# Mutating a minibinder against a STAS domain-containing protein

The target, a bacterial STAS domain-containing protein: MDEGRIQAVFEDGLFVLKLSGDVRLTLCATLDQQVQRVAAVEGLESVIIDLREATNVDSTALGFLAKLALAVRDRLVMPAQVVAAHPDVLTMLKVMGFDEVASVVDAGSLPEADQADLDGASCCNAPALNESQDDADASPQQEQELRGRILEAHRLLMCLNGHNRLEFQPLIELLESEEHRQPH

The starting minibinder, 89 residues long: QFMQAFKLYKAMKRELQALGASPREIEAVKNAVRALNTDEALANNREAFVRYVQRALSDLDAEFAREFGERAFTRLKPHIDEYFARLRQ

Predicted structure:
């Protein structure tokens, strides 16, 4: 099983976020922490989202990546760059309209010199930010927080293009009905 | 190409800071590098980009524009040349 990993480094004005393996909604609390971190950092000049080792990115995680790109868009010298290699990840980025918030690049199209520069900037030696989670059952509060993150991510994705609006409307309606179930 | 453009920006910013450039000149260089991403004519034509940068700097300082612009351009041009040379690889 290809467990998802998140690494991040900020150095010399460049924030690099590297995602490896199977990146799912369970990592989105950590992704949101990186959104808060990068939004608050001084001296930010550009962002790389390195997905070259990601084999899957689910829509909730993608929504938080879009949140990150949008949160800092006006500060960047260049649009955030998203680099991916797996065909399924590249297709997901294109279909979800990620080029509305970042420059999406196929790693296979990069010249050797550009790949070397990216390797030098990448988080290869940074420790993973996500720890192994306990197998303990999620509390009701944790389940509510997860639902809130799913809602937030998909509301954002729905703003990117018409495909996402149609695709995610039923999910949003379902999750919003669960939020209003409290009164008798 | 992203990394080469970012390196170009950092090099030009460093050169201008060494000359005592104001935030306005540094913002002009930032906007010039942004234009490399959005304007194919600039991205594909070194001479056009060189002229774009020269013009952006000379428009900012009417009183001493010639001397500052010439010193700035002399220091920036080698970095621009290196950027375009590396793109051919």
């Amino acid at each position: 099983m290809d467990e998802g990993r998140i690494q991040a480094v900020f150095e010399d004005g460049l924030f690099v976020l590297k995602l490896s393996g199977d990146v799912r909604l369970t990592l989105c609390a950590t992704l949101d922490q990186q959104v808060q971190r990068v939004a608050a950092v001084e001296g930010l000049e550009s962002v790389i989202i390195d997905l070259r080792e990601a084999t899957n990115v689910d829509s909730t995680a993608l929504g938080f990546l879009a949140k990150l790109a949008l949160a800092v868009r006006d500060r960047l010298v260049m649009p955030a760059q998203v680099v991916a290699a797996h065909p399924d990840v590249l297709t997901m980025l294109k279909v979800m309209g990620f080029d509305e918030v970042a420059s999406v690049v196929d790693a296979g199209s990069l010249p050797e010199a550009d790949q070397a520069d990216l390797d030098g900037a990448s988080c290869c030696n940074a420790p993973a930010l996500n720890e192994s989670q306990d197998d303990a059952d999620a509390s009701p509060q944790q389940e509510q927080e997860l639902r809130g993150r799913i809602l937030e991510a998909h509301r954002l994705l729905m703003c990117l293009n018409g495909h996402n609006r149609l695709e995610f409307q039923p999910l949003i309606e379902l999750l919003e009905s669960e939020e209003h179930r409290q009164p008798h | 190409q992203f990394m080469q453009a970012f390196k170009l920006y950092k090099a030009m910013k460093r050169e201008l800071q060494a000359l005592g450039a104001s935030p306005r000149e540094i913002e002009a260089v930032k906007n010039a590098v942004r234009a490399l991403n959005t304007d194919e004519a600039l991205a594909n034509n070194r001479e056009a980009f060189v002229r774009y940068v020269q013009r952006a700097l000379s428009d900012l300082d009417a009183e001493f524009a010639r001397e500052f612009g010439e010193r700035a351009f002399t220091r920036l041009k080698p970095h621009i040349d290196e950027y375009f040379a590396r793109l051919r690889q």

The target site combines a hydrophobic strand surface, around Leu14 and Ile48, with a nonpolar loop running from Leu76 to Pro79. Acidic Asp12, Glu45, Asp74, Asp114 and Asp117 also line the site, which the binder meets with its first two helices. Every structure and binding outcome here is computed rather than measured.

Each round mutates the working design, the best sequence so far.

## Round 1: F2L + Y9T + R34K

In binder helix 1, Phe2 rests against target Leu14, Ser46, Ile48, Met78 and Gln81, while Tyr9 hydrogen-bonds to target Glu45. In helix 2, Arg34 bonds to the target backbone at Asp74 and Leu76.

Modeling suggests that the binder loses much of its affinity. No reliable pose emerges, but all three side chains shorten and may no longer reach their partners.

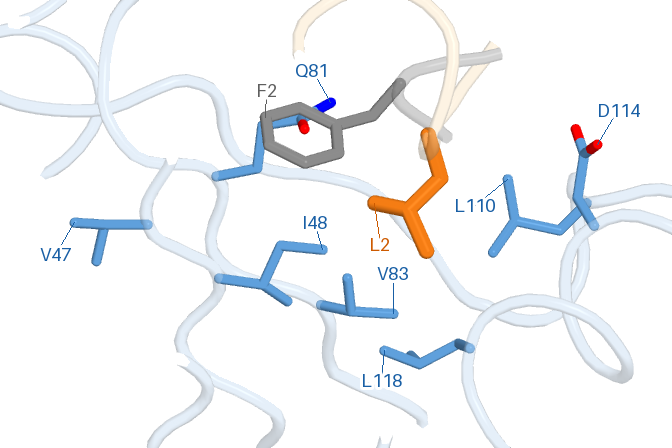
F2L near target Ile48, Gln81 and Leu118, with the old side chain gray, the new one orange and target residues blue. Throughout, dashed lines are the polar contacts of just the one model drawn; some don't hold up in repeat predictions, and the text doesn't count them.

## Round 2: Y9W + N37W

Binder Tyr9 touches target Glu45 and Val77, while Asn37, in helix 2, meets target Pro79.

For binding, the pair is predicted to be beneficial, and it enters the working design. Trp9 keeps the Glu45 hydrogen bond and Val77 contact, and Trp37 lies against target Met78. Binder Lys30 also gains a bond to the backbone of target Arg75. Larger rings plausibly cover the nonpolar loop better, though neither mutation can be credited alone.

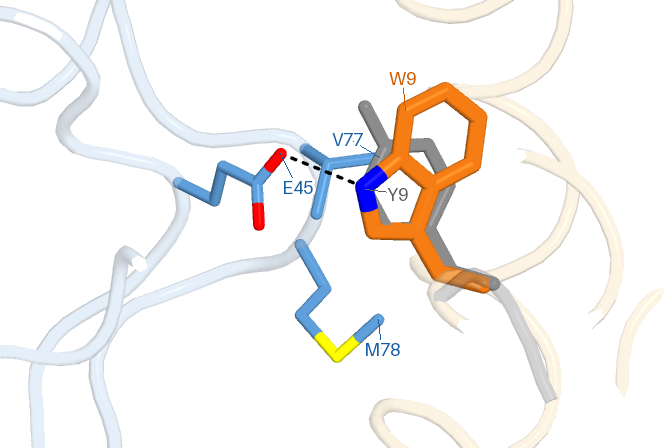
Y9W beside target Glu45, Val77 and Met78.

## Round 3: F2Q + K10A

Binder Phe2 occupies the hydrophobic patch. Lys10, further along helix 1, forms salt bridges with target Asp12 and Glu45.

The sequence containing these mutations is predicted to bind far more loosely. Gln2 hydrogen-bonds to target Ser46 and the Pro79 backbone but loses Leu14, and Ala10 has no lasting partner. The new bonds apparently cannot offset the combined loss of a ring and a charge.

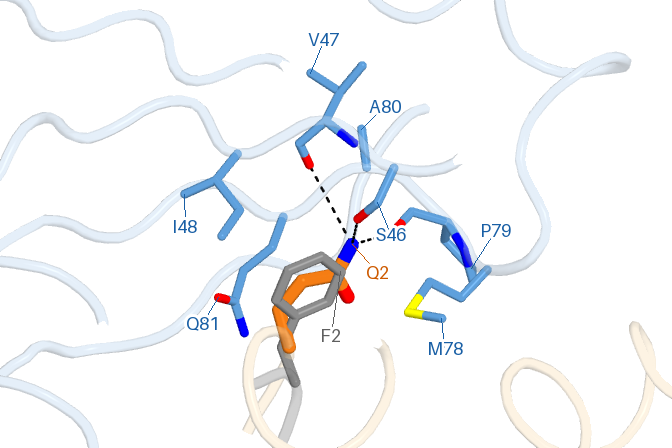
F2Q among target Ser46, Ile48, Met78, Pro79 and Gln81.

## Round 4: A5W + W9K

On binder helix 1, Ala5 touches target Met78, and Trp9 spans target Glu45 and Val77.

Modeling suggests a large loss of affinity, with no dependable placement for the binder. Tryptophan may be too bulky at position 5, while lysine at 9 could complement Glu45 but offers Val77 no ring.

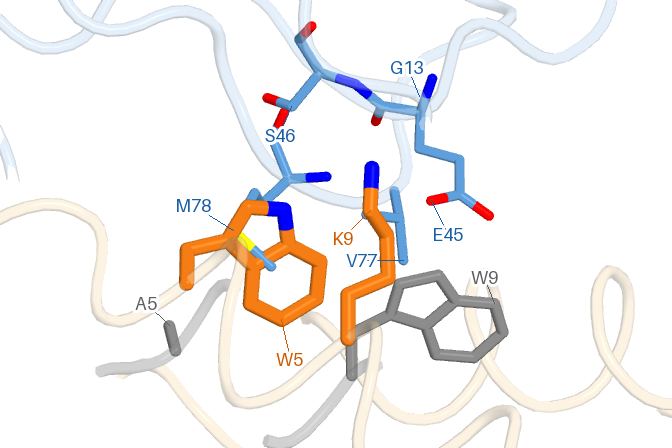
A5W + W9K laid onto the earlier design's pose, near target Glu45, Val77 and Met78.

## Round 5: K10Y + R34W

Binder Lys10 pairs with target Asp12 and Glu45, and Arg34 hydrogen-bonds to the target backbone beside Val77.

For binding, this combination is predicted to be severely detrimental. The pose is uncertain, but removing two positive charges probably suits this acidic site poorly.

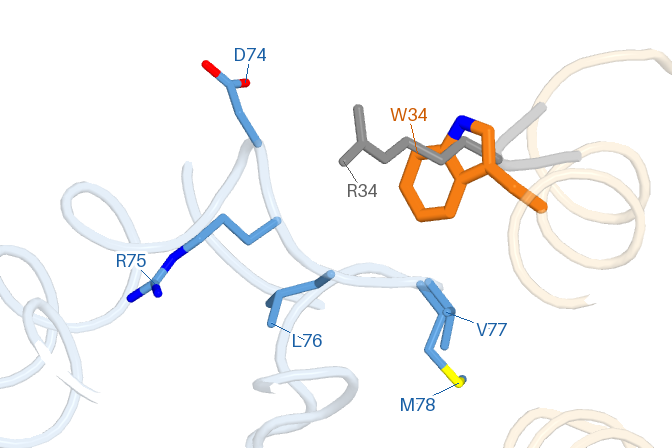
R34W near target Asp74, Leu76 and Val77.

## Round 6: W9Y + K10Q

Binder Trp9 and Lys10 both engage target Glu45, and Lys10 also holds target Asp12.

The sequence containing this pair is expected to bind more loosely, so Trp9 and Lys10 stay. Tyr9 recovers its original contacts. Gln10 preserves a hydrogen bond to the Asp12 backbone but cannot form salt bridges. The missing charge is a likely cost, and the smaller ring may contribute.

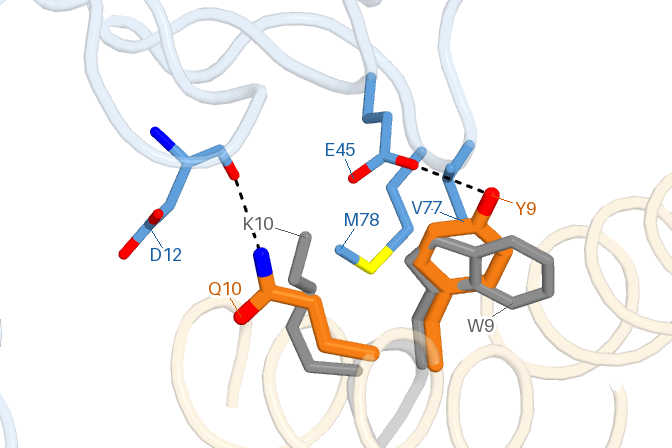
W9Y + K10Q with target Asp12, Glu45 and Val77.

## Round 7: F2N + K7R + K30I

Binder Phe2 covers the hydrophobic patch, Lys7 pairs with target Asp117, and Lys30 contacts target Val77 and the Arg75 backbone.

Modeling suggests that affinity drops sharply, leaving no trustworthy pose. Arginine retains the charge at 7, so suspicion falls more on the small, polar Asn2 and on Ile30, whose side chain cannot hydrogen-bond.

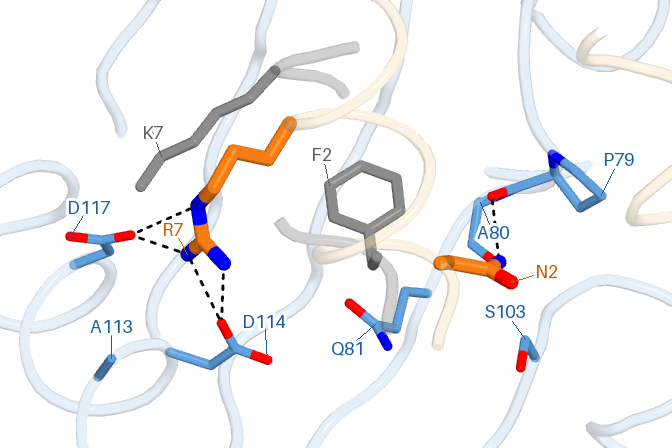
F2N + K7R near target Gln81, Asp114 and Asp117.

## Round 8: Q1I + A5E + K13A

At the binder's tip, Gln1 grazes target Asp114. In helix 1, Ala5 meets target Met78 and Lys13 forms a salt bridge with target Glu45.

For binding, the trio is predicted to be strongly detrimental, and the binder's position is unresolved. Placing an acid beside Met78 and removing a partner of Glu45 could both hurt.

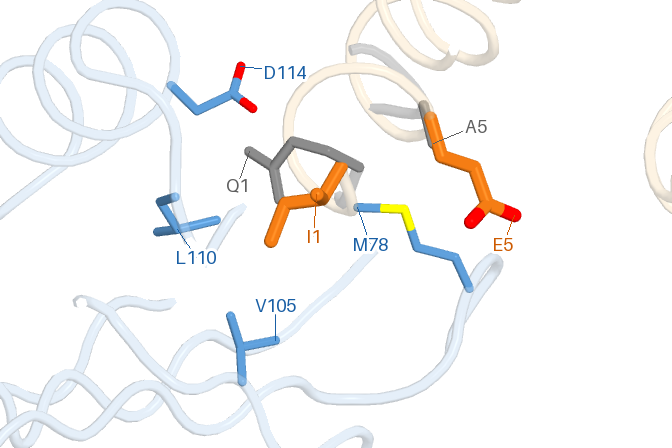
Q1I + A5E near target Met78, Leu110 and Asp114.

## Round 9: Q1N + M3N + T38F

Binder Gln1 brushes target Asp114, Met3 in helix 1 leans on target Asp117, and Thr38 in helix 2 touches target Pro79.

The sequence containing these mutations is predicted to bind more tightly and becomes the working design. Asn1 remains peripheral, Asn3 hydrogen-bonds to Asp114, and Phe38 spreads across target Arg73, Leu76, Met78 and Pro79. Wider coverage of the loop is an appealing explanation, although this round does not isolate it.

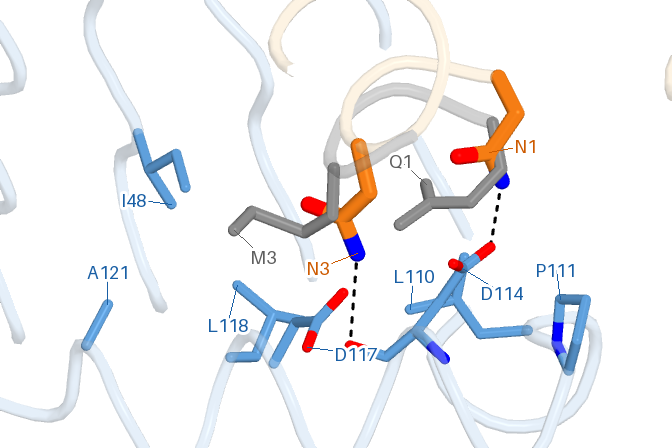
Q1N + M3N near target Asp114, Asp117 and Leu118.

## Round 10: N3M + M12F

Binder Asn3 bonds to target Asp114, whereas Met12, also in helix 1, makes no consistent target contact.

Modeling suggests that the binder loses considerable affinity. Met3 returns to target Asp117, and Phe12 stays off the interface. Binder Arg86 gains a salt bridge to Asp114, but Lys30, Trp37 and Phe38 lose target Arg75, Val77 and Arg73, respectively. Since earlier working designs carry Met3, Phe12 may be disturbing the binder's own packing.

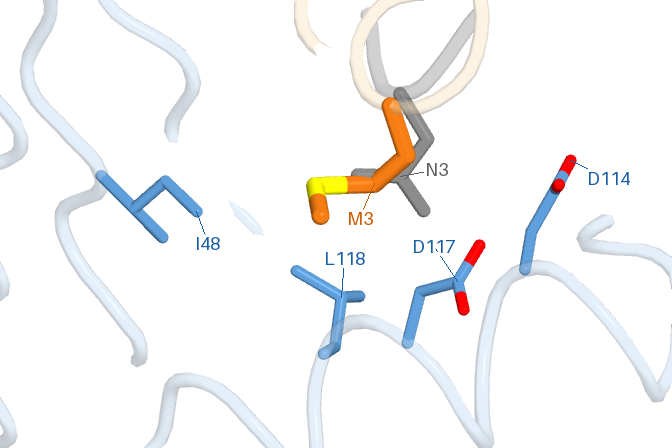
N3M beside target Ile48, Asp114 and Asp117.

## Round 11: A11S + V33I

Binder Ala11, in helix 1, has no regular target partner, while Val33 in helix 2 touches target Val77.

For binding, these small changes are predicted to be highly detrimental. Ile33 still meets Val77 and Ser11 remains unengaged, yet the surrounding contacts shift as in round 10. Extra bulk at 33, or serine's weaker preference for helices, might alter how the binder sits.

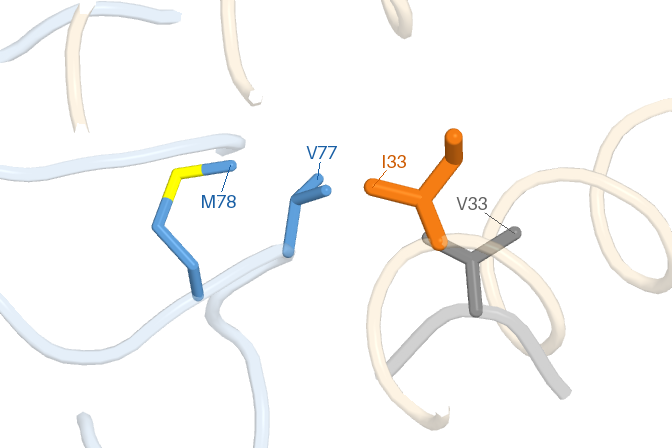
V33I next to target Val77 and Met78.

## Round 12: N3R + F38Q

Binder Asn3 holds target Asp114, and Phe38 covers target Arg73 and the nonpolar loop.

The sequence containing this pair is computed to bind much more loosely. Arg3 forms salt bridges with target Asp114 and Asp117, while Gln38 loses hold of the target. This suggests that the added charge pairing cannot replace the ring's packing.

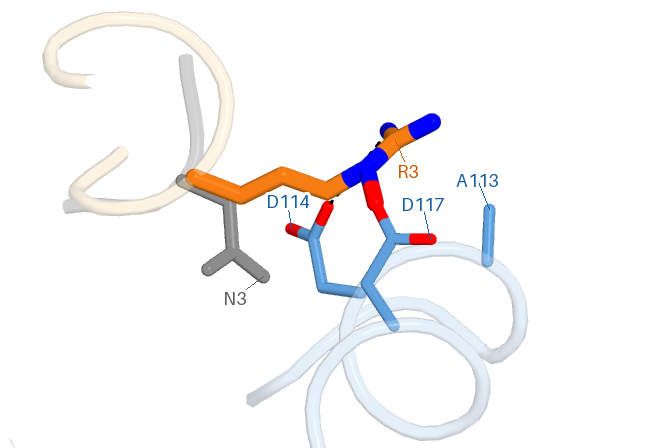
N3R with target Ala113, Asp114 and Asp117.

## Round 13: F2I + K10R

Binder Phe2 sits among target Leu14, Ile48 and Met78, and Lys10 bridges target Asp12 and Glu45.

Modeling suggests a steep fall in affinity, without a credible pose. Hydrophobicity and charge are both conserved, so side-chain shape probably matters at one or both positions.

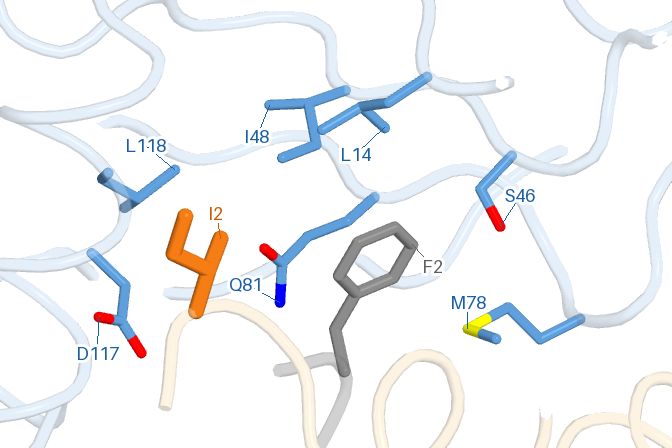
F2I laid onto the earlier design's pose, among target Leu14, Ile48, Met78 and Gln81.

## Round 14: N1G + N3M

Binder Asn1 only skims target Asp114, while Asn3 bonds to its side chain and backbone.

For binding, the pair is predicted to be beneficial, and both mutations are kept. Gly1 remains marginal, Met3 contacts target Leu14 as well as Asp117, and binder Phe6 regains contact with target Glu45. N3M also appears in round 10, so its context matters. A flexible glycine may help methionine settle against Leu14.

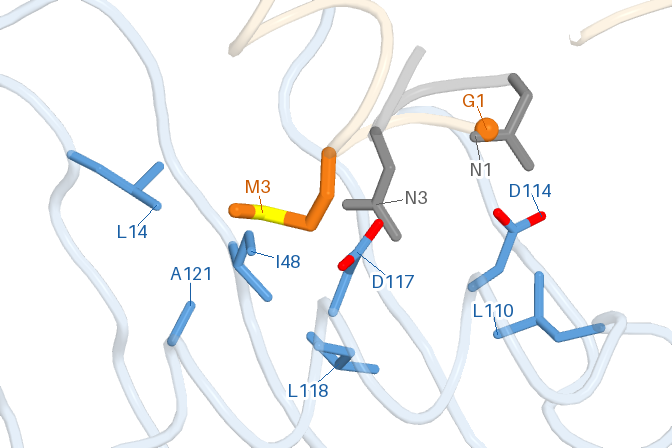
N1G + N3M near target Leu14, Asp114 and Asp117.

## Round 15: Q54M + E70R

Binder Gln54 and Glu70 lie in helices 3 and 4, neither in sustained contact with the target.

The sequence containing these mutations is predicted to bind far more loosely and is set aside. Neither new residue engages the target. The salt bridge from binder Arg86 to target Asp114 reappears, while Lys30 and Arg34 lose bonds to the target backbone at Arg75 and Arg73. Direct contacts do not explain the result.

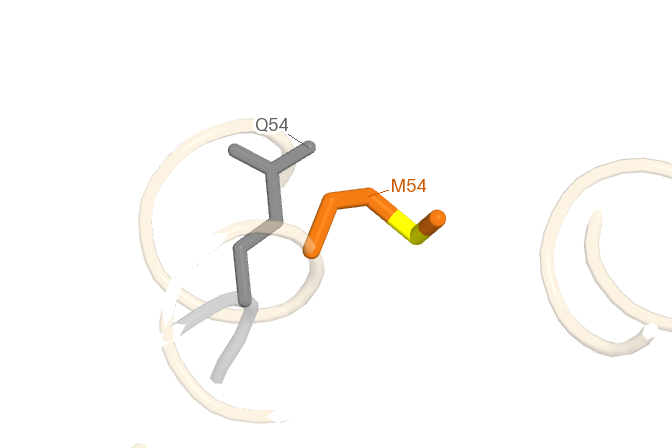
Q54M, with no target residue close enough to draw.

## The final design

The best design overall comes from round 14: GFMQAFKLWKAMKRELQALGASPREIEAVKNAVRALWFDEALANNREAFVRYVQRALSDLDAEFAREFGERAFTRLKPHIDEYFARLRQ

It carries Q1G + Y9W + N37W + T38F, with position 3 back at methionine. Its interface is confidently modeled, and its predicted binding is far better than that of the starting design.

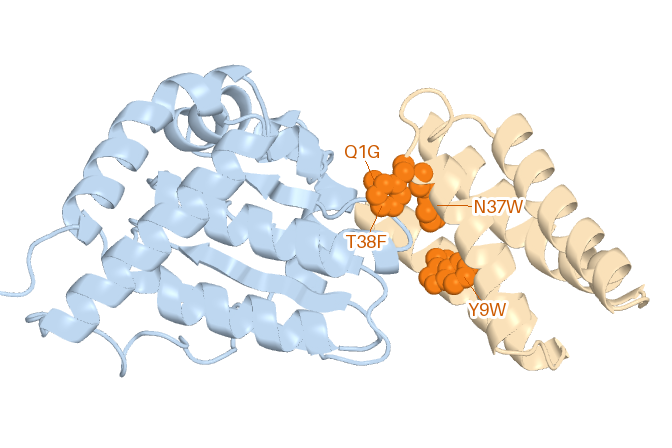
The final complex, with the target pale blue, the binder pale orange and side chains that differ from the start as orange spheres.

## What this target wants from a binder

On binder helix 1, the predictions favor hydrophobic packing alongside positive charge. Phe2 and Phe6 cover the patch around target Leu14 and Met78, supported by Met3 (paired with Gly1) and a small Ala5. Trp9 links target Glu45 and Val77. Lys7 pairs with target Asp117, Lys10 with Asp12 and Glu45, and Lys13 with Glu45.

On helix 2, they favor aromatic Trp37 and Phe38 over the target's nonpolar loop, a compact Val33, and long, basic Lys30 and Arg34 reaching the target backbone.

They disfavor designs that replace binder Phe2 or Lys10, even conservatively, enlarge Ala5, or remove the rings at 9 and 38, though these mutations all come in combinations and individual blame is uncertain. Changes outside the interface also call for caution, since an extra salt bridge appears not to compensate for loosening helix 2's hold on the target.